# Stepwise changes to a minibinder for a Bacillota diphosphokinase

The target is 2-amino-4-hydroxy-6-hydroxymethyldihydropteridine diphosphokinase from Bacillota.

Target sequence: MNDVYLSIGTNIGEREDNLRLALRLLAEQVTIETVSAVYETAAVGFTNQADFLNIAVHVKTALSPLAMLDVCQAIENELGRVRTIRWGPRVIDLDILLYNNENMNTERLILPHPRMYERAFVLIPLFDVVATQSEQLTKARDIVMQMDANTEGVRHVLQQQSIPSWLK

Starting binder: MTERQRRQLIEAFRALMRALFIAQNIGDKELAREAKDLIRRVAESREDGGPDAEEILRRAEDLLRRVRREAARR

The predicted pose of the binder on its target:
Amino acid sequence: MNDVYLSIGTNIGEREDNLRLALRLLAEQVTIETVSAVYETAAVGFTNQADFLNIAVHVKTALSPLAMLDVCQAIENELGRVRTIRWGPRVIDLDILLYNNENMNTERLILPHPRMYERAFVLIPLFDVVATQSEQLTKARDIVMQMDANTEGVRHVLQQQSIPSWLK
Amino acid sequence: MTERQRRQLIEAFRALMRALFIAQNIGDKELAREAKDLIRRVAESREDGGPDAEEILRRAEDLLRRVRREAARR
């Protein structure tokens, strides 16, 4: 079994319901070990969109890295777009952050995720769910220890919940 | 290191990273420094085979309660 760390984000529609549905779909394909607290951050750029909700998830799976990517993409496609807009923005984003301690640089997938070390809204939830040690997690820890989270705009919104609570 | 000690250090680490986030978020530099010191102790304990894992976990849980209490005072 492999340890996979995911980041899930949503800023459209019923944001908490989007997270619950994404987790239910994920649980059909992999074993969810831990889900982080819910964090909120401002939308990036010049958008007037709602703030993002972000979580991190630790899963166990026998899936390969690319098969895990296929699952993430299928969930994104299943949640799709808001029903009134064919070309609208995506409802949910699922990113693979880490797969075991693997370093991978292929056309379809780069591990560790190439932007994770730059994003407080990824790293802060990640540390709610870590279950191992690695050089990759030590690097992430050191970045967070040097970070000023109150200037990054990340806010805690909802306490960490049990897996059964999420899947109801 | 025993499996129990390993789990205790992981739990301590999670609690301390959460405490650090809260302390930084409220601007309490003393609580943030306490969190960072204990995070370093987690790493040292892992290197030494986890002899103080239970004590570190107790301190981590206490610090997390303290930062949450301070955050609630606002």

Every verdict on binding here is computed from the interface of a predicted structure, and nothing is measured.

## Step 1: R6E+R18V+Q24A+N25R

On the binder's first helix, R18 forms a salt bridge with target D128, and Q24 hydrogen-bonds to the backbone of target M147. R6 and N25 only graze the target. Predicted affinity is far lower with these changes, so the starting design remains the incumbent. No reliable pose emerges, plausibly because valine and alanine cannot make those polar links.

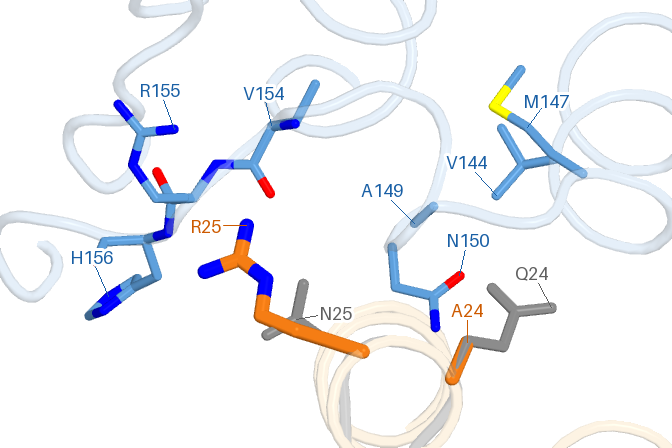
Q24A and N25R on the incumbent's pose near target M147 and N150, with old side chains gray, new ones orange and target residues blue. Dashes in these pictures mark polar contacts in a single prediction; a bond that most other predictions lack is treated as absent in the text.

## Step 2: I10R+M17F+R18V+Q24A

Binder I10 rests on target A131 and binder M17 on target F127, R141 and V144, while R18 and Q24 supply polar links. The set is predicted to weaken binding greatly. The binder relocates, putting its F17 against target L25, Q29, V71, A74 and I75, which suggests the original site no longer holds it.

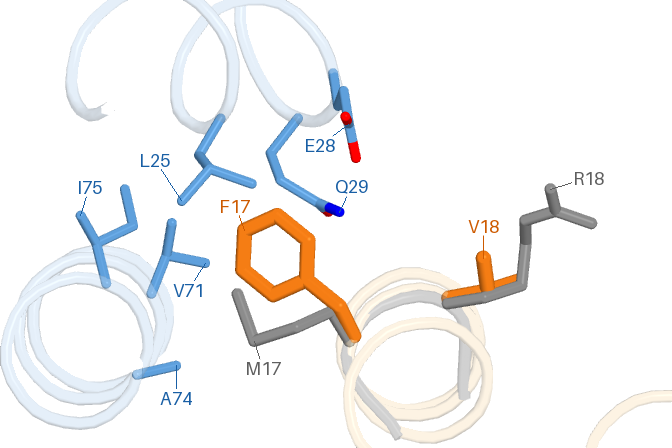
M17F and R18V, with the incumbent overlaid on the variant's pose and target L25, Q29 and I75 drawn.

## Step 3: R14W+M17W+L20F+R46Y

Besides M17, this replaces binder R14, which hydrogen-bonds to the target backbone at V129 and V130, and binder L20 and R46, which touch target M145 and Q133 respectively. Predicted affinity falls sharply. The binder cannot be placed with confidence; so many large rings may crowd the interface.

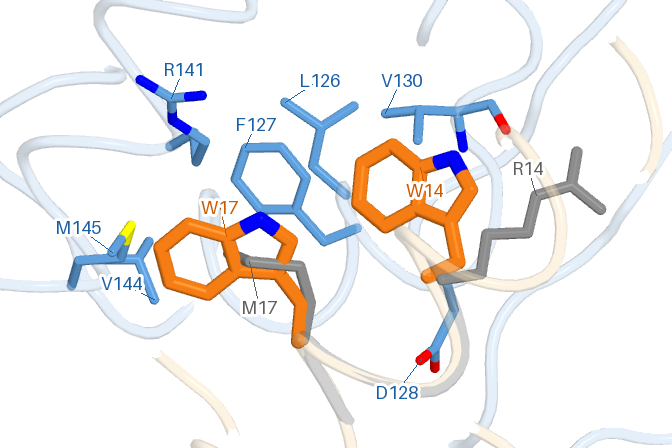
R14W and M17W on the incumbent's pose near target F127, V130 and R141.

## Step 4: R14S+F21H

Binder F21 sits among target Y39, I124, V154 and H156, while binder R14 holds the target backbone. Replacing both gives much lower predicted affinity and no dependable pose. Serine probably lacks arginine's reach, and histidine may be too polar for that patch.

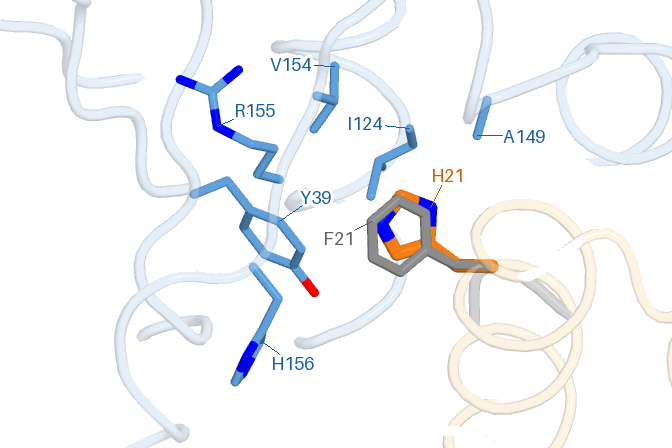
F21H on the incumbent's pose among target Y39, I124, V154 and H156.

## Step 5: I10F+F13I+L20I+K36Y

Binder I10 meets target A131, and binder F13 meets target F127, V130 and R141. Binder L20 and K36 lean on target M145, the lysine also bonding to its backbone. Binding is predicted to weaken severely. The placement is uncertain, but disturbed packing and loss of the lysine amine could both contribute.

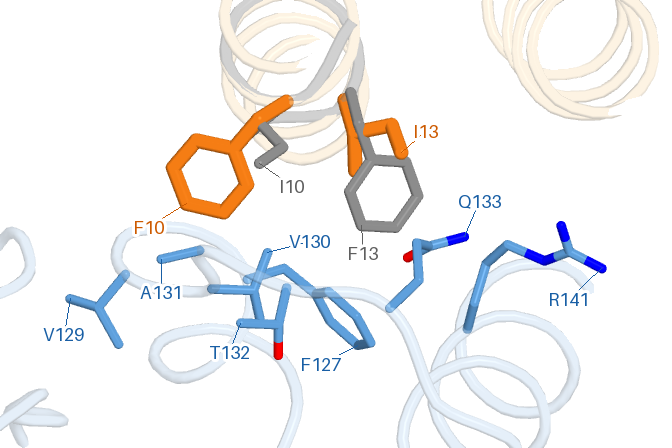
I10F and F13I on the incumbent's pose near target F127, A131 and R141.

## Step 6: R14I+M17S+I39V+R40V

R14 and M17 change along with the second helix, where I39 contacts target R141 and M145, and binder R40 brushes the latter. Predicted affinity is far lower, without a trustworthy pose. Shortening all these side chains likely gives up both hydrophobic burial and hydrogen bonds.

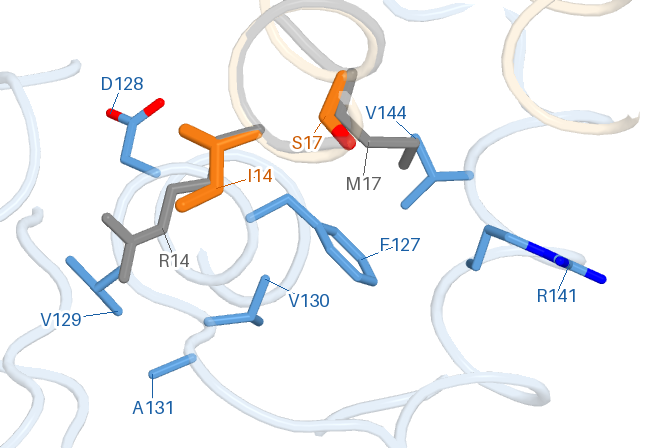
R14I and M17S on the incumbent's pose near target F127, V129 and V144.

## Step 7: Q24M+I39W

Binder Q24 bonds to the target backbone at M147, and binder I39 lies against target R141 and M145. The pair is predicted to weaken binding drastically. No convincing complex forms in the model: methionine cannot replace the amide's hydrogen bonding, and tryptophan may not fit.

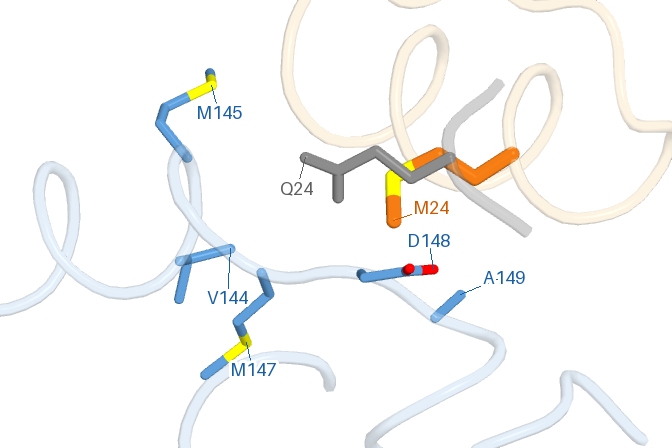
Q24M beside target M147, D148 and A149.

## Step 8: M17F+F21T

Binder M17 covers target F127, R141 and V144, and binder F21 occupies the patch around target Y39. Predicted affinity is higher, and this becomes the incumbent.

F17 keeps the methionine's partners and adds target M145, while the smaller T21 retains target Y39 and I124. Binder R18 and I22 now reach target H156, and binder R14 bonds to the backbone of target D128, although binder F13 and L20 lose some packing. The ring probably fills its largely hydrophobic site better, and threonine may let the helix settle closer, but this step cannot separate the two.

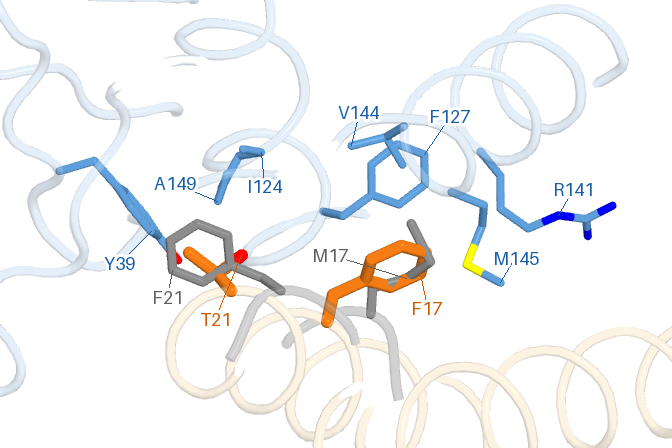
F21T and M17F with target Y39, I124, F127 and M145.

## Step 9: R18K+Q24R

Binder R18 now pairs with target D128 and rests on target H156; binder Q24 bonds to the target backbone at M147 and A149. These changes lower predicted affinity steeply and leave the pose unresolved. Lysine keeps the charge, so either arginine's shape matters at 18 or the glutamine's snug fit matters at 24, or perhaps both.

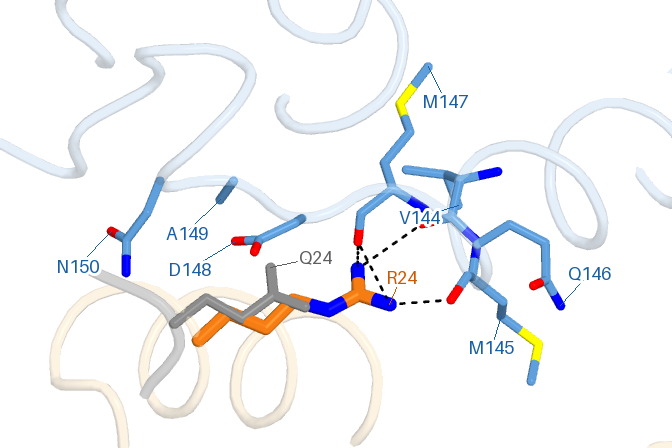
Q24R beside target M147, D148 and A149.

## Step 10: F17L+R18E

Binder F17 spans target F127, R141, V144 and M145, next to the salt bridge made by binder R18. Much weaker binding is predicted, with no reliable placement. Glutamate would likely repel target D128, and leucine offers less surface than the ring.

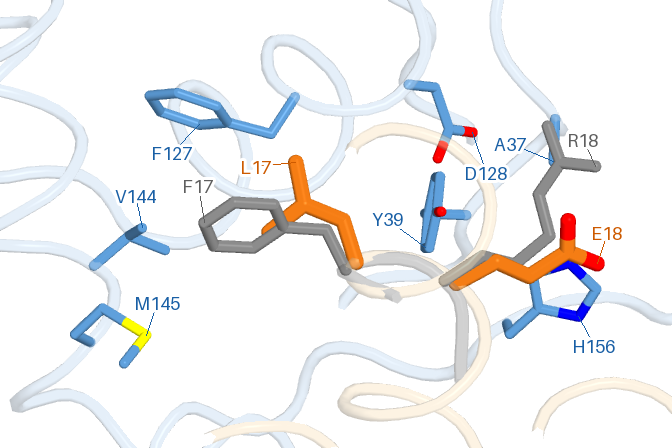
F17L and R18E on the incumbent's pose near target F127, D128 and H156.

## Step 11: F17M+R68E

Binder F17 reverts to methionine in its site beside target F127, and binder R68, on the third helix, has no lasting target contact. Predicted affinity is lower. M17 touches only target F127, and binder R14 loses some backbone bonds, though binder F13 regains packing. Since E68 also stays off the target, losing the ring is the likelier cause.

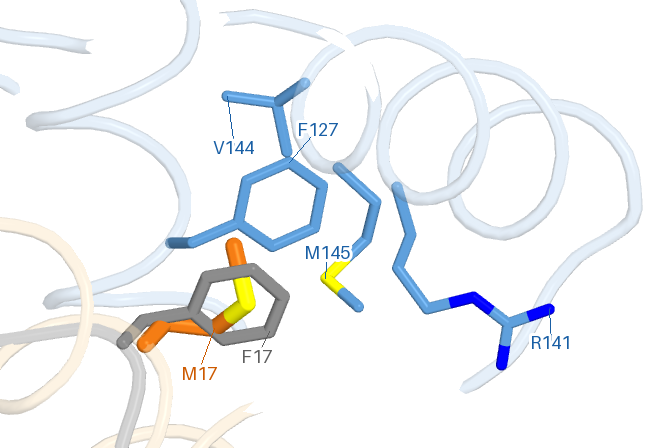
F17M with target F127, R141, V144 and M145.

## Step 12: F17W+Q24H+I39M+R46K

Alongside F17's packing and Q24's backbone bonds, this alters binder I39 and R46, which touch target M145 and Q133 respectively. The combination is predicted to weaken binding heavily. Without a credible pose, one can only suspect that tryptophan is too large or that histidine misses glutamine's partners.

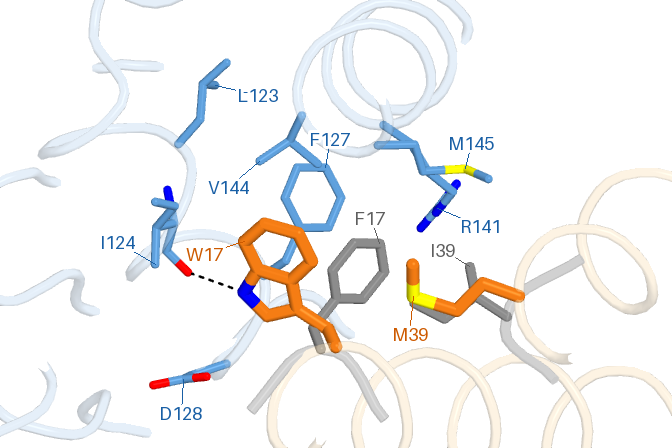
F17W and I39M with target F127, R141 and M145.

## Step 13: R18N+I39L

Binder R18 bridges to target D128, and binder I39 sits on target M145. Predicted affinity ends up far below the incumbent's, and the pose is uncertain. Short, neutral asparagine cannot form the salt bridge, though leucine's different branching could also cost something.

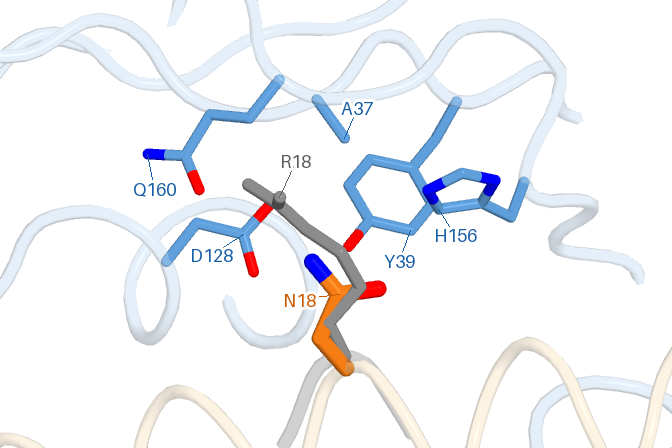
R18N with target D128, H156 and Q160.

## Step 14: F13L+A43E+A60G+R68E

Binder F13 rests on target R141, which binder A43 scarcely reaches; A60 and R68 lie off the interface on the third helix. The set is predicted to strengthen binding, and all four changes enter the incumbent.

E43 lies along target R141 and forms a salt bridge with it. L13, G60 and E68 make no steady target contact, and binder R14 loses its backbone bonds to target D128 and V129. The new charge pair is the most plausible gain, although it is not tested alone.

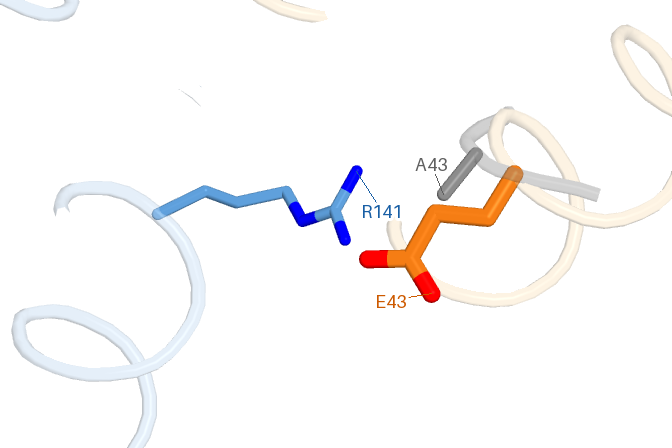
A43E beside target R141.

## Step 15: R14H+R18M+Q24V+I39M

Binder R14 and Q24 bond to target backbone, R18 pairs with target D128, and binder I39 touches target M145. Predicted affinity drops a long way. The model finds no firm pose, probably because the first helix loses its main polar anchors together.

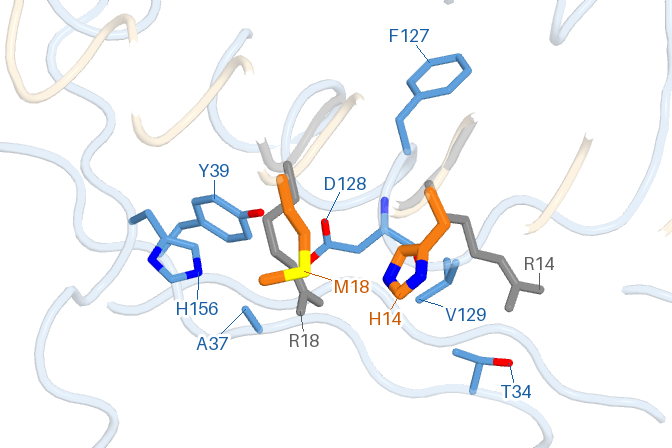
R14H and R18M on the incumbent's pose near target D128, V129 and H156.

## Step 16: F17M+T21F+E43A+E44R

Binder F17, T21 and E43, whose partners include target F127, Y39 and R141 respectively, return to their starting identities; binder E44 has no steady partner. Predicted affinity is about unchanged, so the incumbent stays.

The salt bridge to target R141 disappears and binder R44 stays free, but F21 adds target A149, V154, R155 and H156. That broader packing may offset the losses. Compared with step 11, this hints that methionine at 17 is better tolerated with a ring at 21.

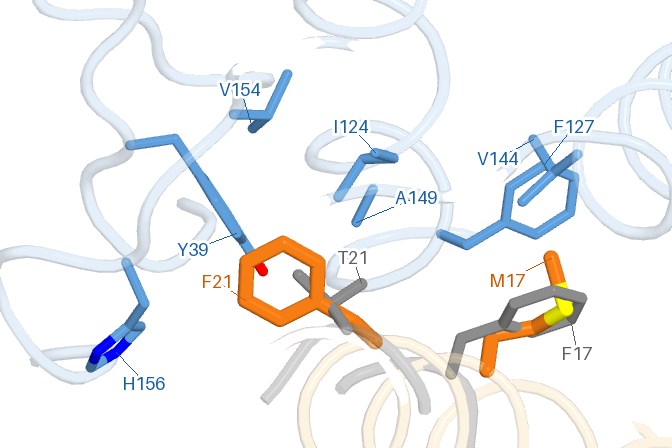
T21F and F17M with target Y39, F127, V154 and H156.

## Step 17: R6K+K36Q

Binder R6 has no persistent target contact, whereas K36 both touches target M145 and bonds to its backbone. The pair is predicted to weaken binding greatly. K6 remains free, and Q36 keeps the packing but loses the hydrogen bond, which makes that bond the leading suspect.

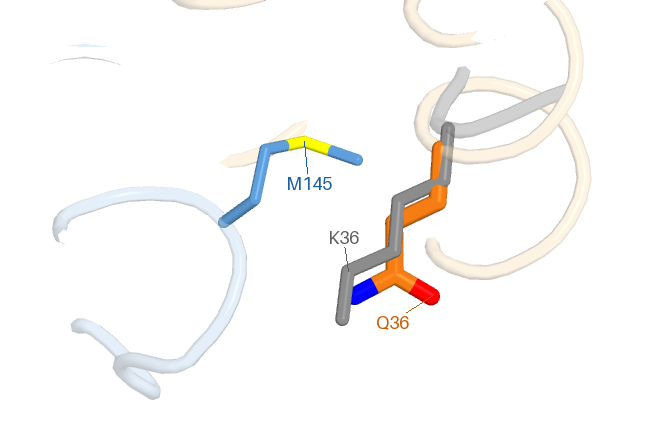
K36Q beside target M145.

## The resulting design and what the target wants

The best design comes from step 14 and carries F13L+M17F+F21T+A43E+A60G+R68E. Its predicted affinity is far higher than the starting design's, with a confidently modelled interface.

Final binder: MTERQRRQLIEALRALFRALTIAQNIGDKELAREAKDLIRRVEESREDGGPDAEEILRRGEDLLRRVEREAARR

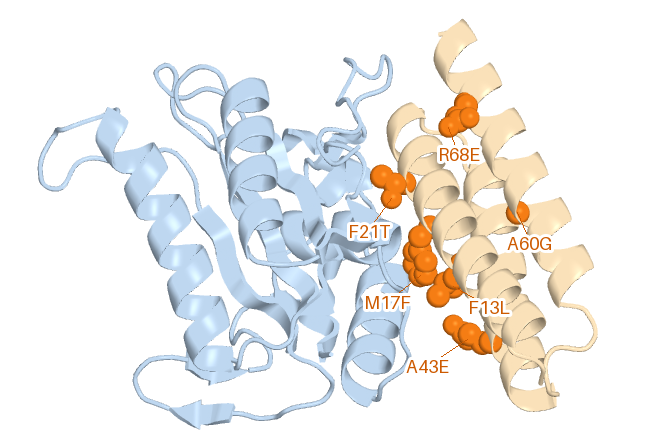
The final complex, with the target pale blue, the binder pale orange and side chains that differ from the start as orange spheres.

The predictions favor a hydrophobic center surrounded by polar anchors. On the binder's first helix, that means phenylalanine at 17 against target F127, V144 and M145, paired with threonine at 21; methionine at 17 with phenylalanine at 21 is a plausible alternative. Around these sit R14 and Q24 for target backbone bonds, and R18 for target D128. On the second helix, they favor K36 and aliphatic I39 at target M145, and glutamate at 43 facing target R141.

They disfavor crowding the interface with large rings and replacing the polar anchors, even with similar residues. Every variant that alters binder R14, R18, Q24, K36 or I39 has far lower predicted affinity, though always alongside other changes, so each position's individual importance remains an inference.